# Substitutions in a minibinder against SpoVG

The target was the bacterial putative septation protein SpoVG: MQITDVKIRKVATEGRMKALASITLDHEFVVHDLRIIEGSSGLFVAMPSKRTPEGIFRDIAHPINGEMRQKVEAAVLETYSNMDVEILDPQHVSYGTHE

The starting minibinder was: SRAIEEAVFKRLGLTKEEKALVRALMRFYRSKGMSAKEYAKKHGVDFSGRELAGYILKEFAKEDPKAAKKAMKSEVAQEAFKAIMEALMQQ

This is the structural model for those sequences.
Amino acid sequence: MQITDVKIRKVATEGRMKALASITLDHEFVVHDLRIIEGSSGLFVAMPSKRTPEGIFRDIAHPINGEMRQKVEAAVLETYSNMDVEILDPQHVSYGTHE
Amino acid sequence: SRAIEEAVFKRLGLTKEEKALVRALMRFYRSKGMSAKEYAKKHGVDFSGRELAGYILKEFAKEDPKAAKKAMKSEVAQEAFKAIMEALMQQ
Repeated sequence: MQITDVKIRKVATEGRMKALASITLDHEFVVHDLRIIEGSSGLFVAMPSKRTPEGIFRDIAHPINGEMRQKVEAAVLETYSNMDVEILDPQHVSYGTHE
Repeated sequence: SRAIEEAVFKRLGLTKEEKALVRALMRFYRSKGMSAKEYAKKHGVDFSGRELAGYILKEFAKEDPKAAKKAMKSEVAQEAFKAIMEALMQQ
């Protein structure tokens, strides 16, 4: 199973959540609302979840093996990292004429 | 196992407080005296270790509501516990 697209929207908050991601699988299935979260020493990806009334973050979609989980996380975080570089790219914003 | 715990703690970059929450959940889980697969099958939550983690947190709340309330406020602690239980279910 291949991740065939990743779309990221940055969240303008001061909280630990930095972005939302959507992934497309085999050009055929989309999973929305993956979350890029800042831990104490790095970023990680949380699966789409709903929070129960008592506060449990229950996944609504997730990989079922370690290989697929690592593939999803790597694809999302790599795209997020490249997105920051692309935002600073001359094609998106001019050097020294930001905004 | 402790090796899996430490690997997850390093990967997610848990704080001291977050580690303490996860260790309390692990102590509760270990007190049941069975493997992750056995526990999941016994309680009908054998879809994934990530769903098993949520079930265990709910059960932990019955035994130690104060500690569970702290864990329920910590998305990072819950994510770490899910990752640990996922790895244990894969064994």

All structures and binding changes described here were predicted computationally, and none was confirmed by measurement.

## Lysine 82 to tryptophan, glutamine 90 to leucine

Under these substitutions, predicted affinity fell far below that of the starting design, the initial reference. In binder helix 6, Lys82 had formed a salt bridge with target Asp59 and a hydrogen bond to the backbone of target Phe57, while Gln90 only grazed the surface. The variant could not be placed reliably, possibly because bulky, uncharged tryptophan could not replace the lysine.

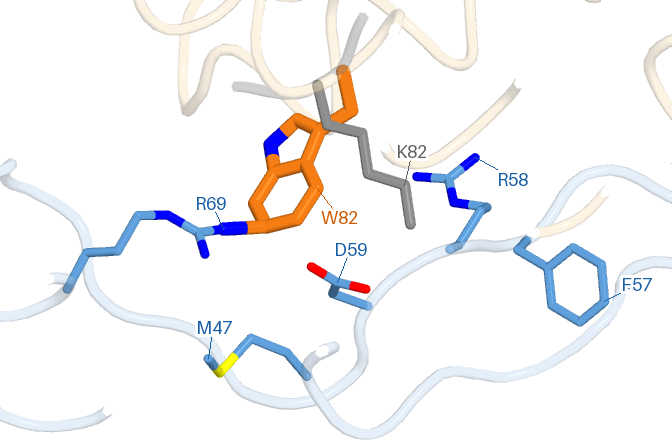
Lysine 82 (gray) to tryptophan (orange), with target residues including Phe57 and Asp59 in blue. The close-ups each come from a single predicted structure, whose polar contacts are dashed; some don't hold up in repeat predictions, and the text doesn't count them.

## Methionine 72 to tyrosine, glutamine 78 to tyrosine

This pair severely compromised predicted affinity. Met72, in binder helix 5, had rested against target residues 54 to 56, and the binder's Gln78 had hydrogen-bonded to the backbone of target Gly55 and Phe57. Two aromatic rings may have crowded this stretch, though no dependable structure emerged to show it.

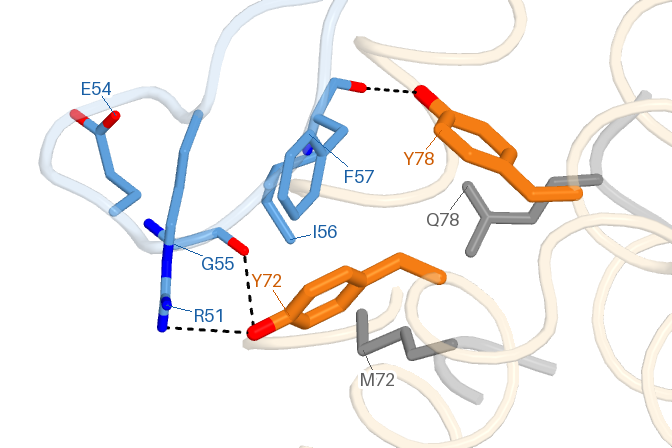
Methionine 72 and glutamine 78 to tyrosine, near target Gly55, Ile56 and Phe57.

## Leucine 57 to methionine, glutamate 75 to aspartate

The computed verdict was strongly destabilizing for binding. The binder's Leu57 had touched target Ile56, and its Glu75 had paired with target Arg35. Aspartate keeps the charge with less reach, but the variant's uncertain placement left the cause open.

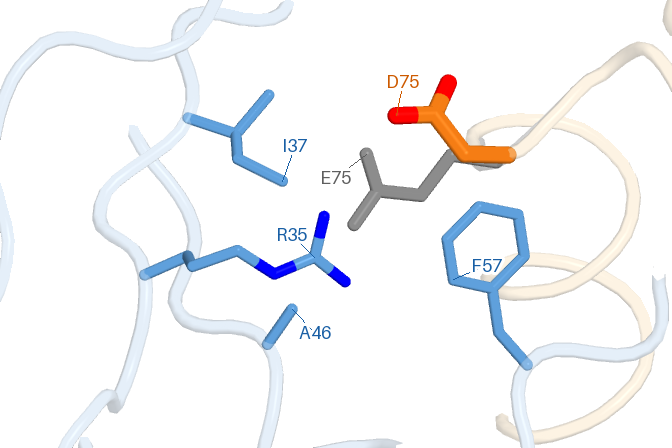
Glutamate 75 to aspartate, near target Arg35, Ile37 and Phe57.

## Leucine 14 to phenylalanine, lysine 82 to valine

Modelled binding was greatly impaired, with no trustworthy arrangement of the complex. The binder's loop residue Leu14 had only brushed target Ser40, so the likelier cause was valine's inability to make lysine's bonds to target Phe57 and Asp59.

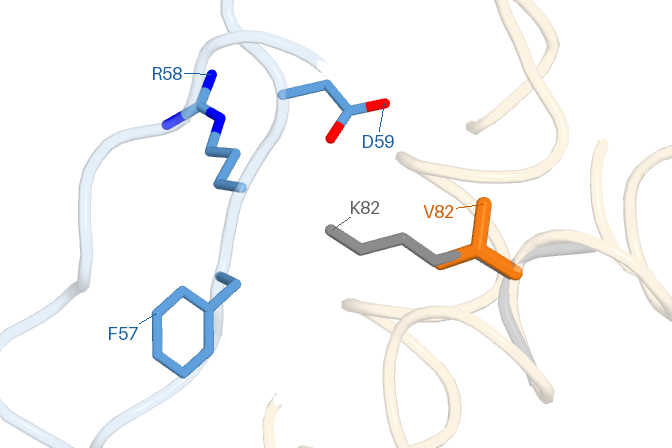
Lysine 82 to valine, overlaid on the earlier pose beside target Phe57, Arg58 and Asp59.

## Glycine 13 to alanine, glutamate 51 to phenylalanine

With these substitutions, predicted association seemed to hold, and the reference stayed. The binder's loop lost Gly13's backbone hydrogen bonds to target Ser40, while Phe51 in helix 4 gained packing and a backbone hydrogen bond with target Arg58. Loss and gain may have cancelled.

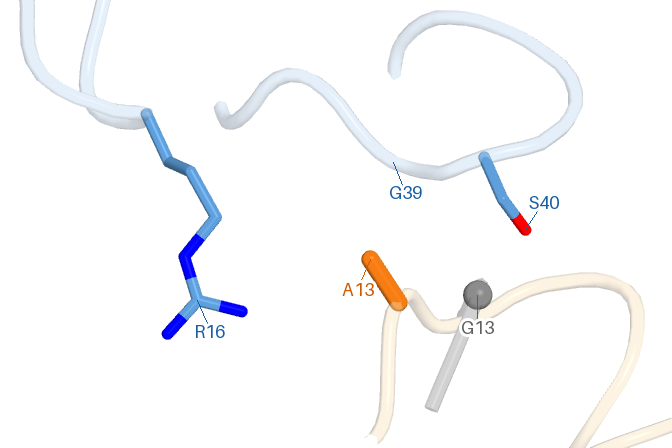
Glycine 13 to alanine near target Gly39 and Ser40, with the old binder overlaid on the new pose.

## Methionine 72 to isoleucine, alanine 83 to arginine

Introduced together, these were a large improvement for predicted binding, and the variant became the reference. In binder helix 6, Ala83 had made no lasting contact. Arginine reached the backbone of target Val45 with a hydrogen bond, formed a salt bridge with target Glu73, and lay against target Arg69 despite their shared charge.

The binder's Ile72 kept only methionine's contact with target Gly55. Elsewhere, its Arg11 gained a hydrogen bond to the backbone of target Leu43. Arginine's long reach offered the more obvious explanation, but neither substitution was tried alone.

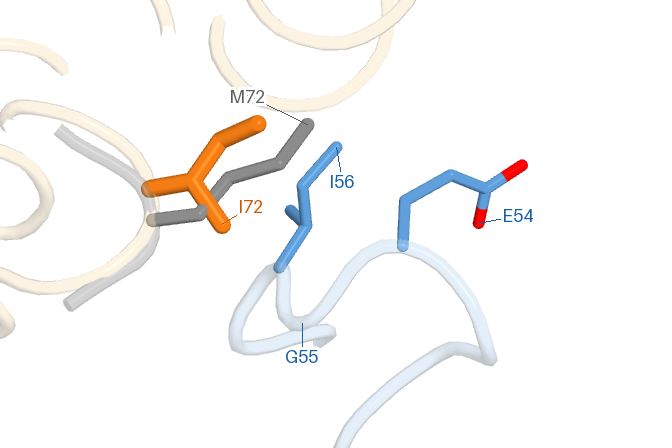
Methionine 72 to isoleucine, near target Glu54, Gly55 and Ile56.

## Lysine 82 to glutamine, glutamate 86 to leucine

Under this pair, computed affinity moved sharply downward. Binder helix 6 lost the salt bridges from Lys82 to target Asp59 and from Glu86 to target Arg69, and both neutral replacements made only glancing contact. New salt bridges elsewhere apparently did not compensate.

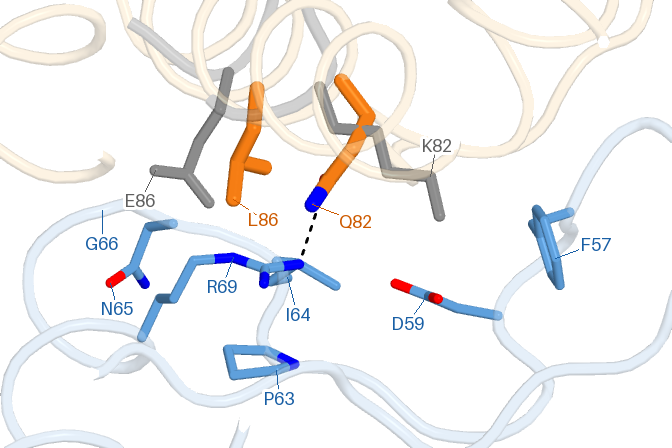
Lysine 82 to glutamine and glutamate 86 to leucine, near target Asp59, Asn65 and Arg69.

## Glutamate 51 to tyrosine, glutamate 79 to alanine

These substitutions heavily compromised expected affinity. The binder's Glu51 had skimmed target His62, and tyrosine found no stable partner. Its Ala79 still touched target Phe44, as glutamate had. The contacts did not explain so large a drop.

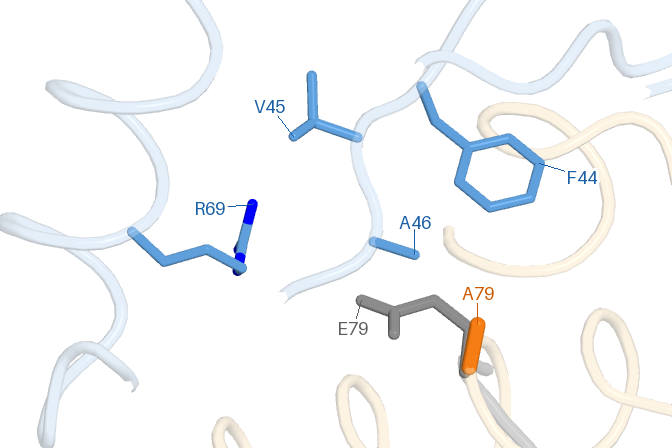
Glutamate 79 to alanine, near target Phe44 and Arg69.

## Arginine 50 to glutamine, glutamate 75 to isoleucine

The prediction was strongly destabilizing, and the binder's position became uncertain. Its Arg50, in helix 4, had paired with target Asp59, and its Glu75 with target Arg35. Neither replacement could form a salt bridge, though their separate costs remained unknown.

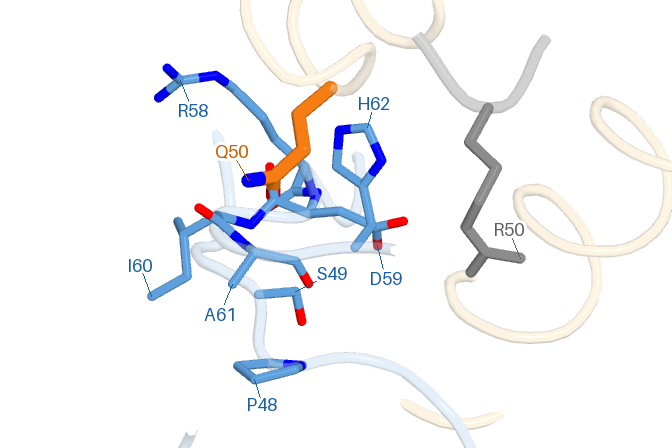
Arginine 50 to glutamine, overlaid on the earlier pose near target Asp59 and His62.

## Glycine 13 to lysine, serine 48 to aspartate

Predicted binding was badly impaired by these two loop substitutions. Binder position 13 traded its hydrogen bonds to target Ser40 for contact with neighbouring Ser41, and position 48 traded contact with target Ile64 for a hydrogen bond to target His62. The binder's Arg11 also lost its bond to target Leu43, suggesting a wider disturbance.

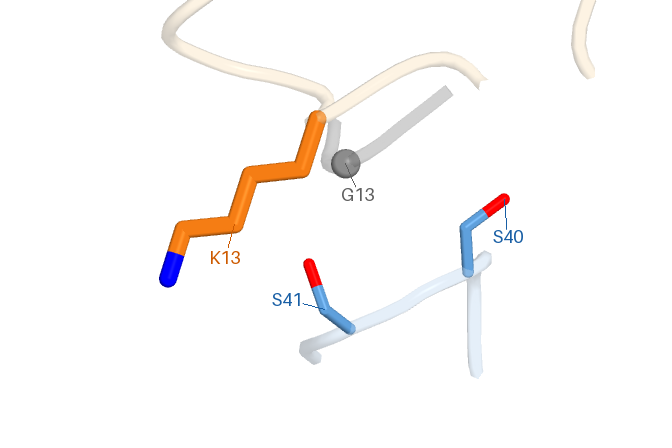
Glycine 13 to lysine, near target Ser40 and Ser41.

## Arginine 11 to glycine, serine 48 to glutamate

With this pair, modelled association seemed to deteriorate. Glycine removed Arg11's links from binder helix 1 to target Leu43 and Glu73. The binder's Glu48 retained contact with target Ile64 and added His62, making the missing arginine the more plausible cause.

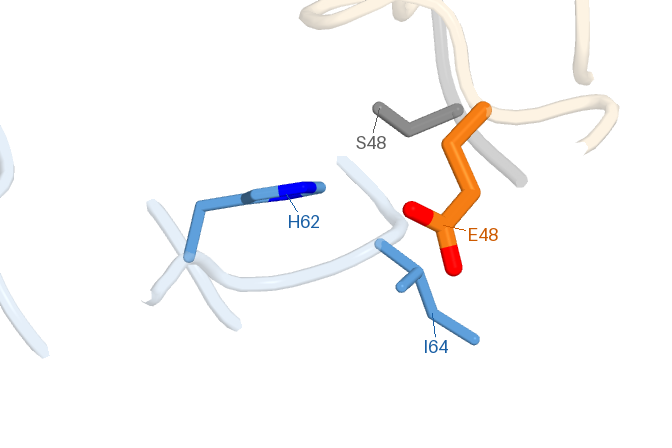
Serine 48 to glutamate, near target His62 and Ile64.

## Arginine 11 to alanine, glutamate 75 to lysine

Introduced into the reference, these were a setback for predicted binding. Alanine also lost the links to target Leu43 and Glu73. The binder's Lys75 still touched target Ile37, but left target Phe57 and faced target Arg35 with a like charge. Either position could have contributed.

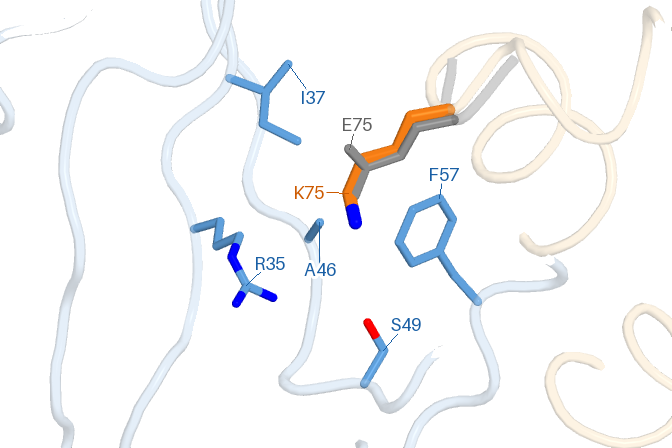
Glutamate 75 to lysine, near target Arg35, Ile37 and Phe57.

## Leucine 57 to methionine, arginine 83 to leucine

In this trial, predicted affinity moved downward. The binder's Met57 preserved contact with target Ile56. Its Leu83 still lay against target Arg69 but could not bond to target Val45 or Glu73, suggesting that arginine's charged tip mattered beyond simply filling space.

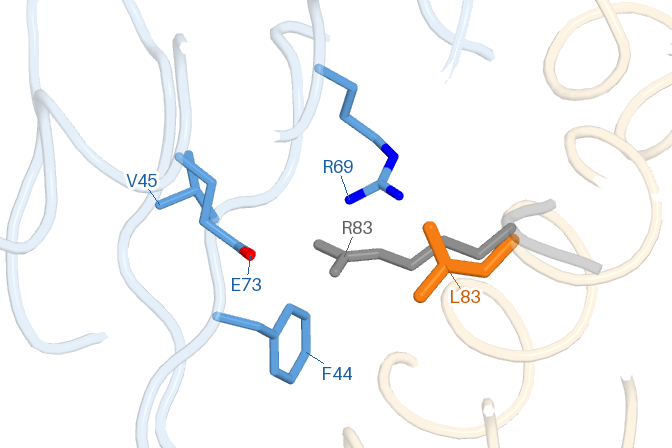
Arginine 83 to leucine, near target Val45, Arg69 and Glu73.

## Lysine 58 to asparagine, glutamate 75 to arginine

These substitutions boosted predicted affinity, and both were carried into a new reference. Binder position 58, in helix 4, remained peripheral. The binder's Arg75 gave up the salt bridge to target Arg35 but kept contact with target Ile37 and Phe57.

The binder's Ile72 and Gln78 also settled against target Ile56, and Gln78 regained a hydrogen bond to the backbone of target Gly55. A closer fit along this strand may have outweighed the charge repulsion, although the same gains had not rescued the previous trial.

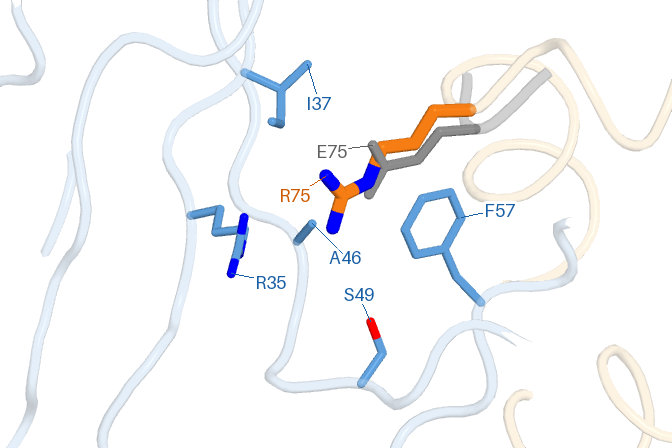
Glutamate 75 to arginine, near target Arg35, Ile37 and Phe57.

## Serine 48 to proline, leucine 57 to glutamine

The modelled effect on binding was highly destabilizing. Proline lost serine's contact with target Ile64 and may have constrained the binder's loop. The binder's Gln57 still met target Ile56, but a polar amide probably suited that hydrophobic side chain less well than leucine had.

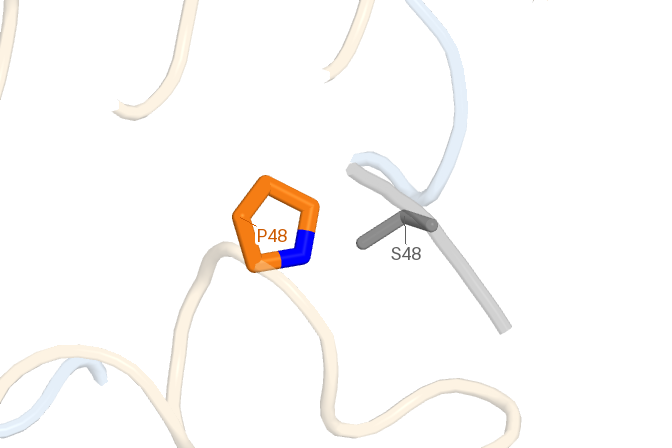
Serine 48 to proline, with the old binder overlaid on the new pose.

## Arginine 50 to glutamate, arginine 83 to glutamate

Computed binding was severely impaired under these charge reversals. The binder's arginines had formed salt bridges with target Asp59 and Glu73, respectively, and now acid faced acid at both sites. Repulsion probably outweighed Glu50's new salt bridge to target Arg58.

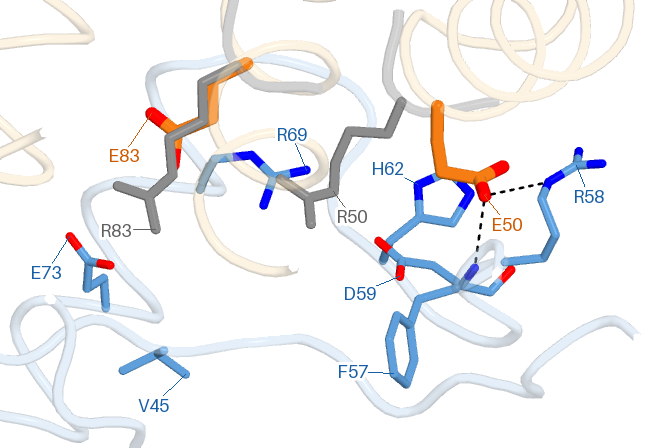
Arginines 50 and 83 to glutamate, near target Arg58, Asp59 and Glu73.

## Arginine 75 to glutamate, glutamine 90 to asparagine

With these substitutions, predicted association seemed to weaken. The binder's Glu75 restored the salt bridge to target Arg35, but its shorter Asn90 lost glutamine's packing against target Asn65 and hydrogen bond to the backbone of target Gly66. That shortfall may explain the result, so the trial did not settle which charge position 75 preferred.

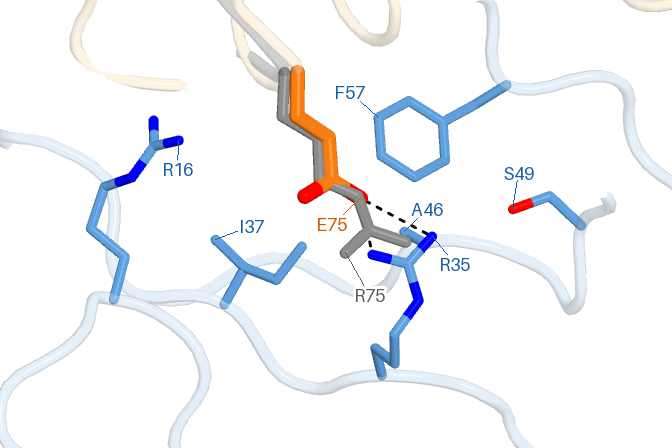
Arginine 75 to glutamate, near target Arg35, Ile37 and Phe57.

## Phenylalanine 47 to lysine, alanine 61 to methionine

Introduced together, these were neutral for predicted binding and were not kept. Binder loop position 47 only grazed target Ile64 with either side chain. In helix 4, Met61 exchanged alanine's faint contact with target Ile56 for packing against target Glu54, with no evident net benefit.

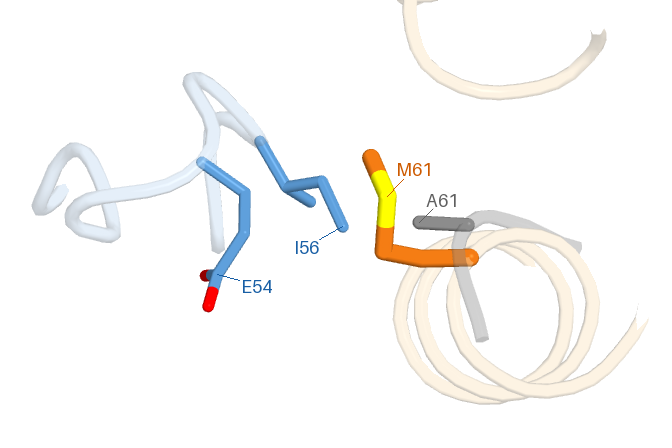
Alanine 61 to methionine, near target Glu54 and Ile56.

## The final design and what SpoVG wants

The best design combined lysine 58 to asparagine, methionine 72 to isoleucine, glutamate 75 to arginine and alanine 83 to arginine. It was predicted to bind far better than the starting design, with a confidently modelled interface.

Its sequence was: SRAIEEAVFKRLGLTKEEKALVRALMRFYRSKGMSAKEYAKKHGVDFSGRELAGYILNEFAKEDPKAAKKAIKSRVAQEAFKRIMEALMQQ

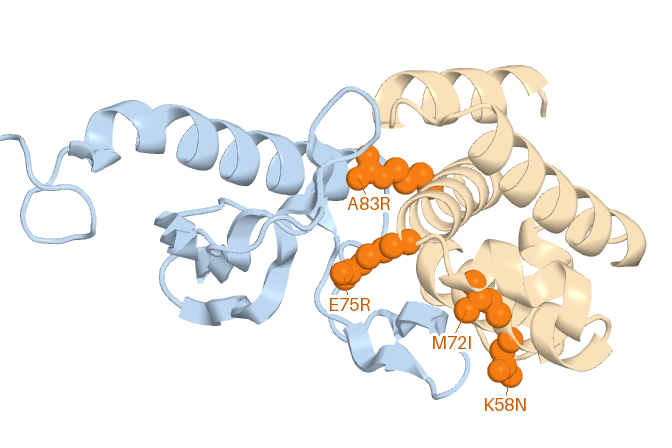
The final complex, with the target pale blue, the binder pale orange and the substituted side chains as orange spheres.

Because substitutions came in pairs, single-position preferences remain inferences. The predictions favored long, positive binder side chains facing two target acids: Arg11 and Arg83 at Glu73, and Arg50 and Lys82 at Asp59. Binder helix 6 carried much of the interface, with Gln78, Lys82, Arg83 and Gln90 hydrogen-bonding to the target's backbone and Glu86 pairing with target Arg69.

They also favored aliphatic side chains at binder positions 57 and 72 around target Ile56, and a residue at 75 that reached both target Ile37 and Phe57, as glutamate and arginine did. The binder's Leu12, Val76 and Glu79 covered target Phe44. The predictions argued against removing or reversing the anchoring positive charges, placing tyrosines at binder positions 72 and 78 together, or replacing the binder's small loop residue Ser48 with proline or aspartate.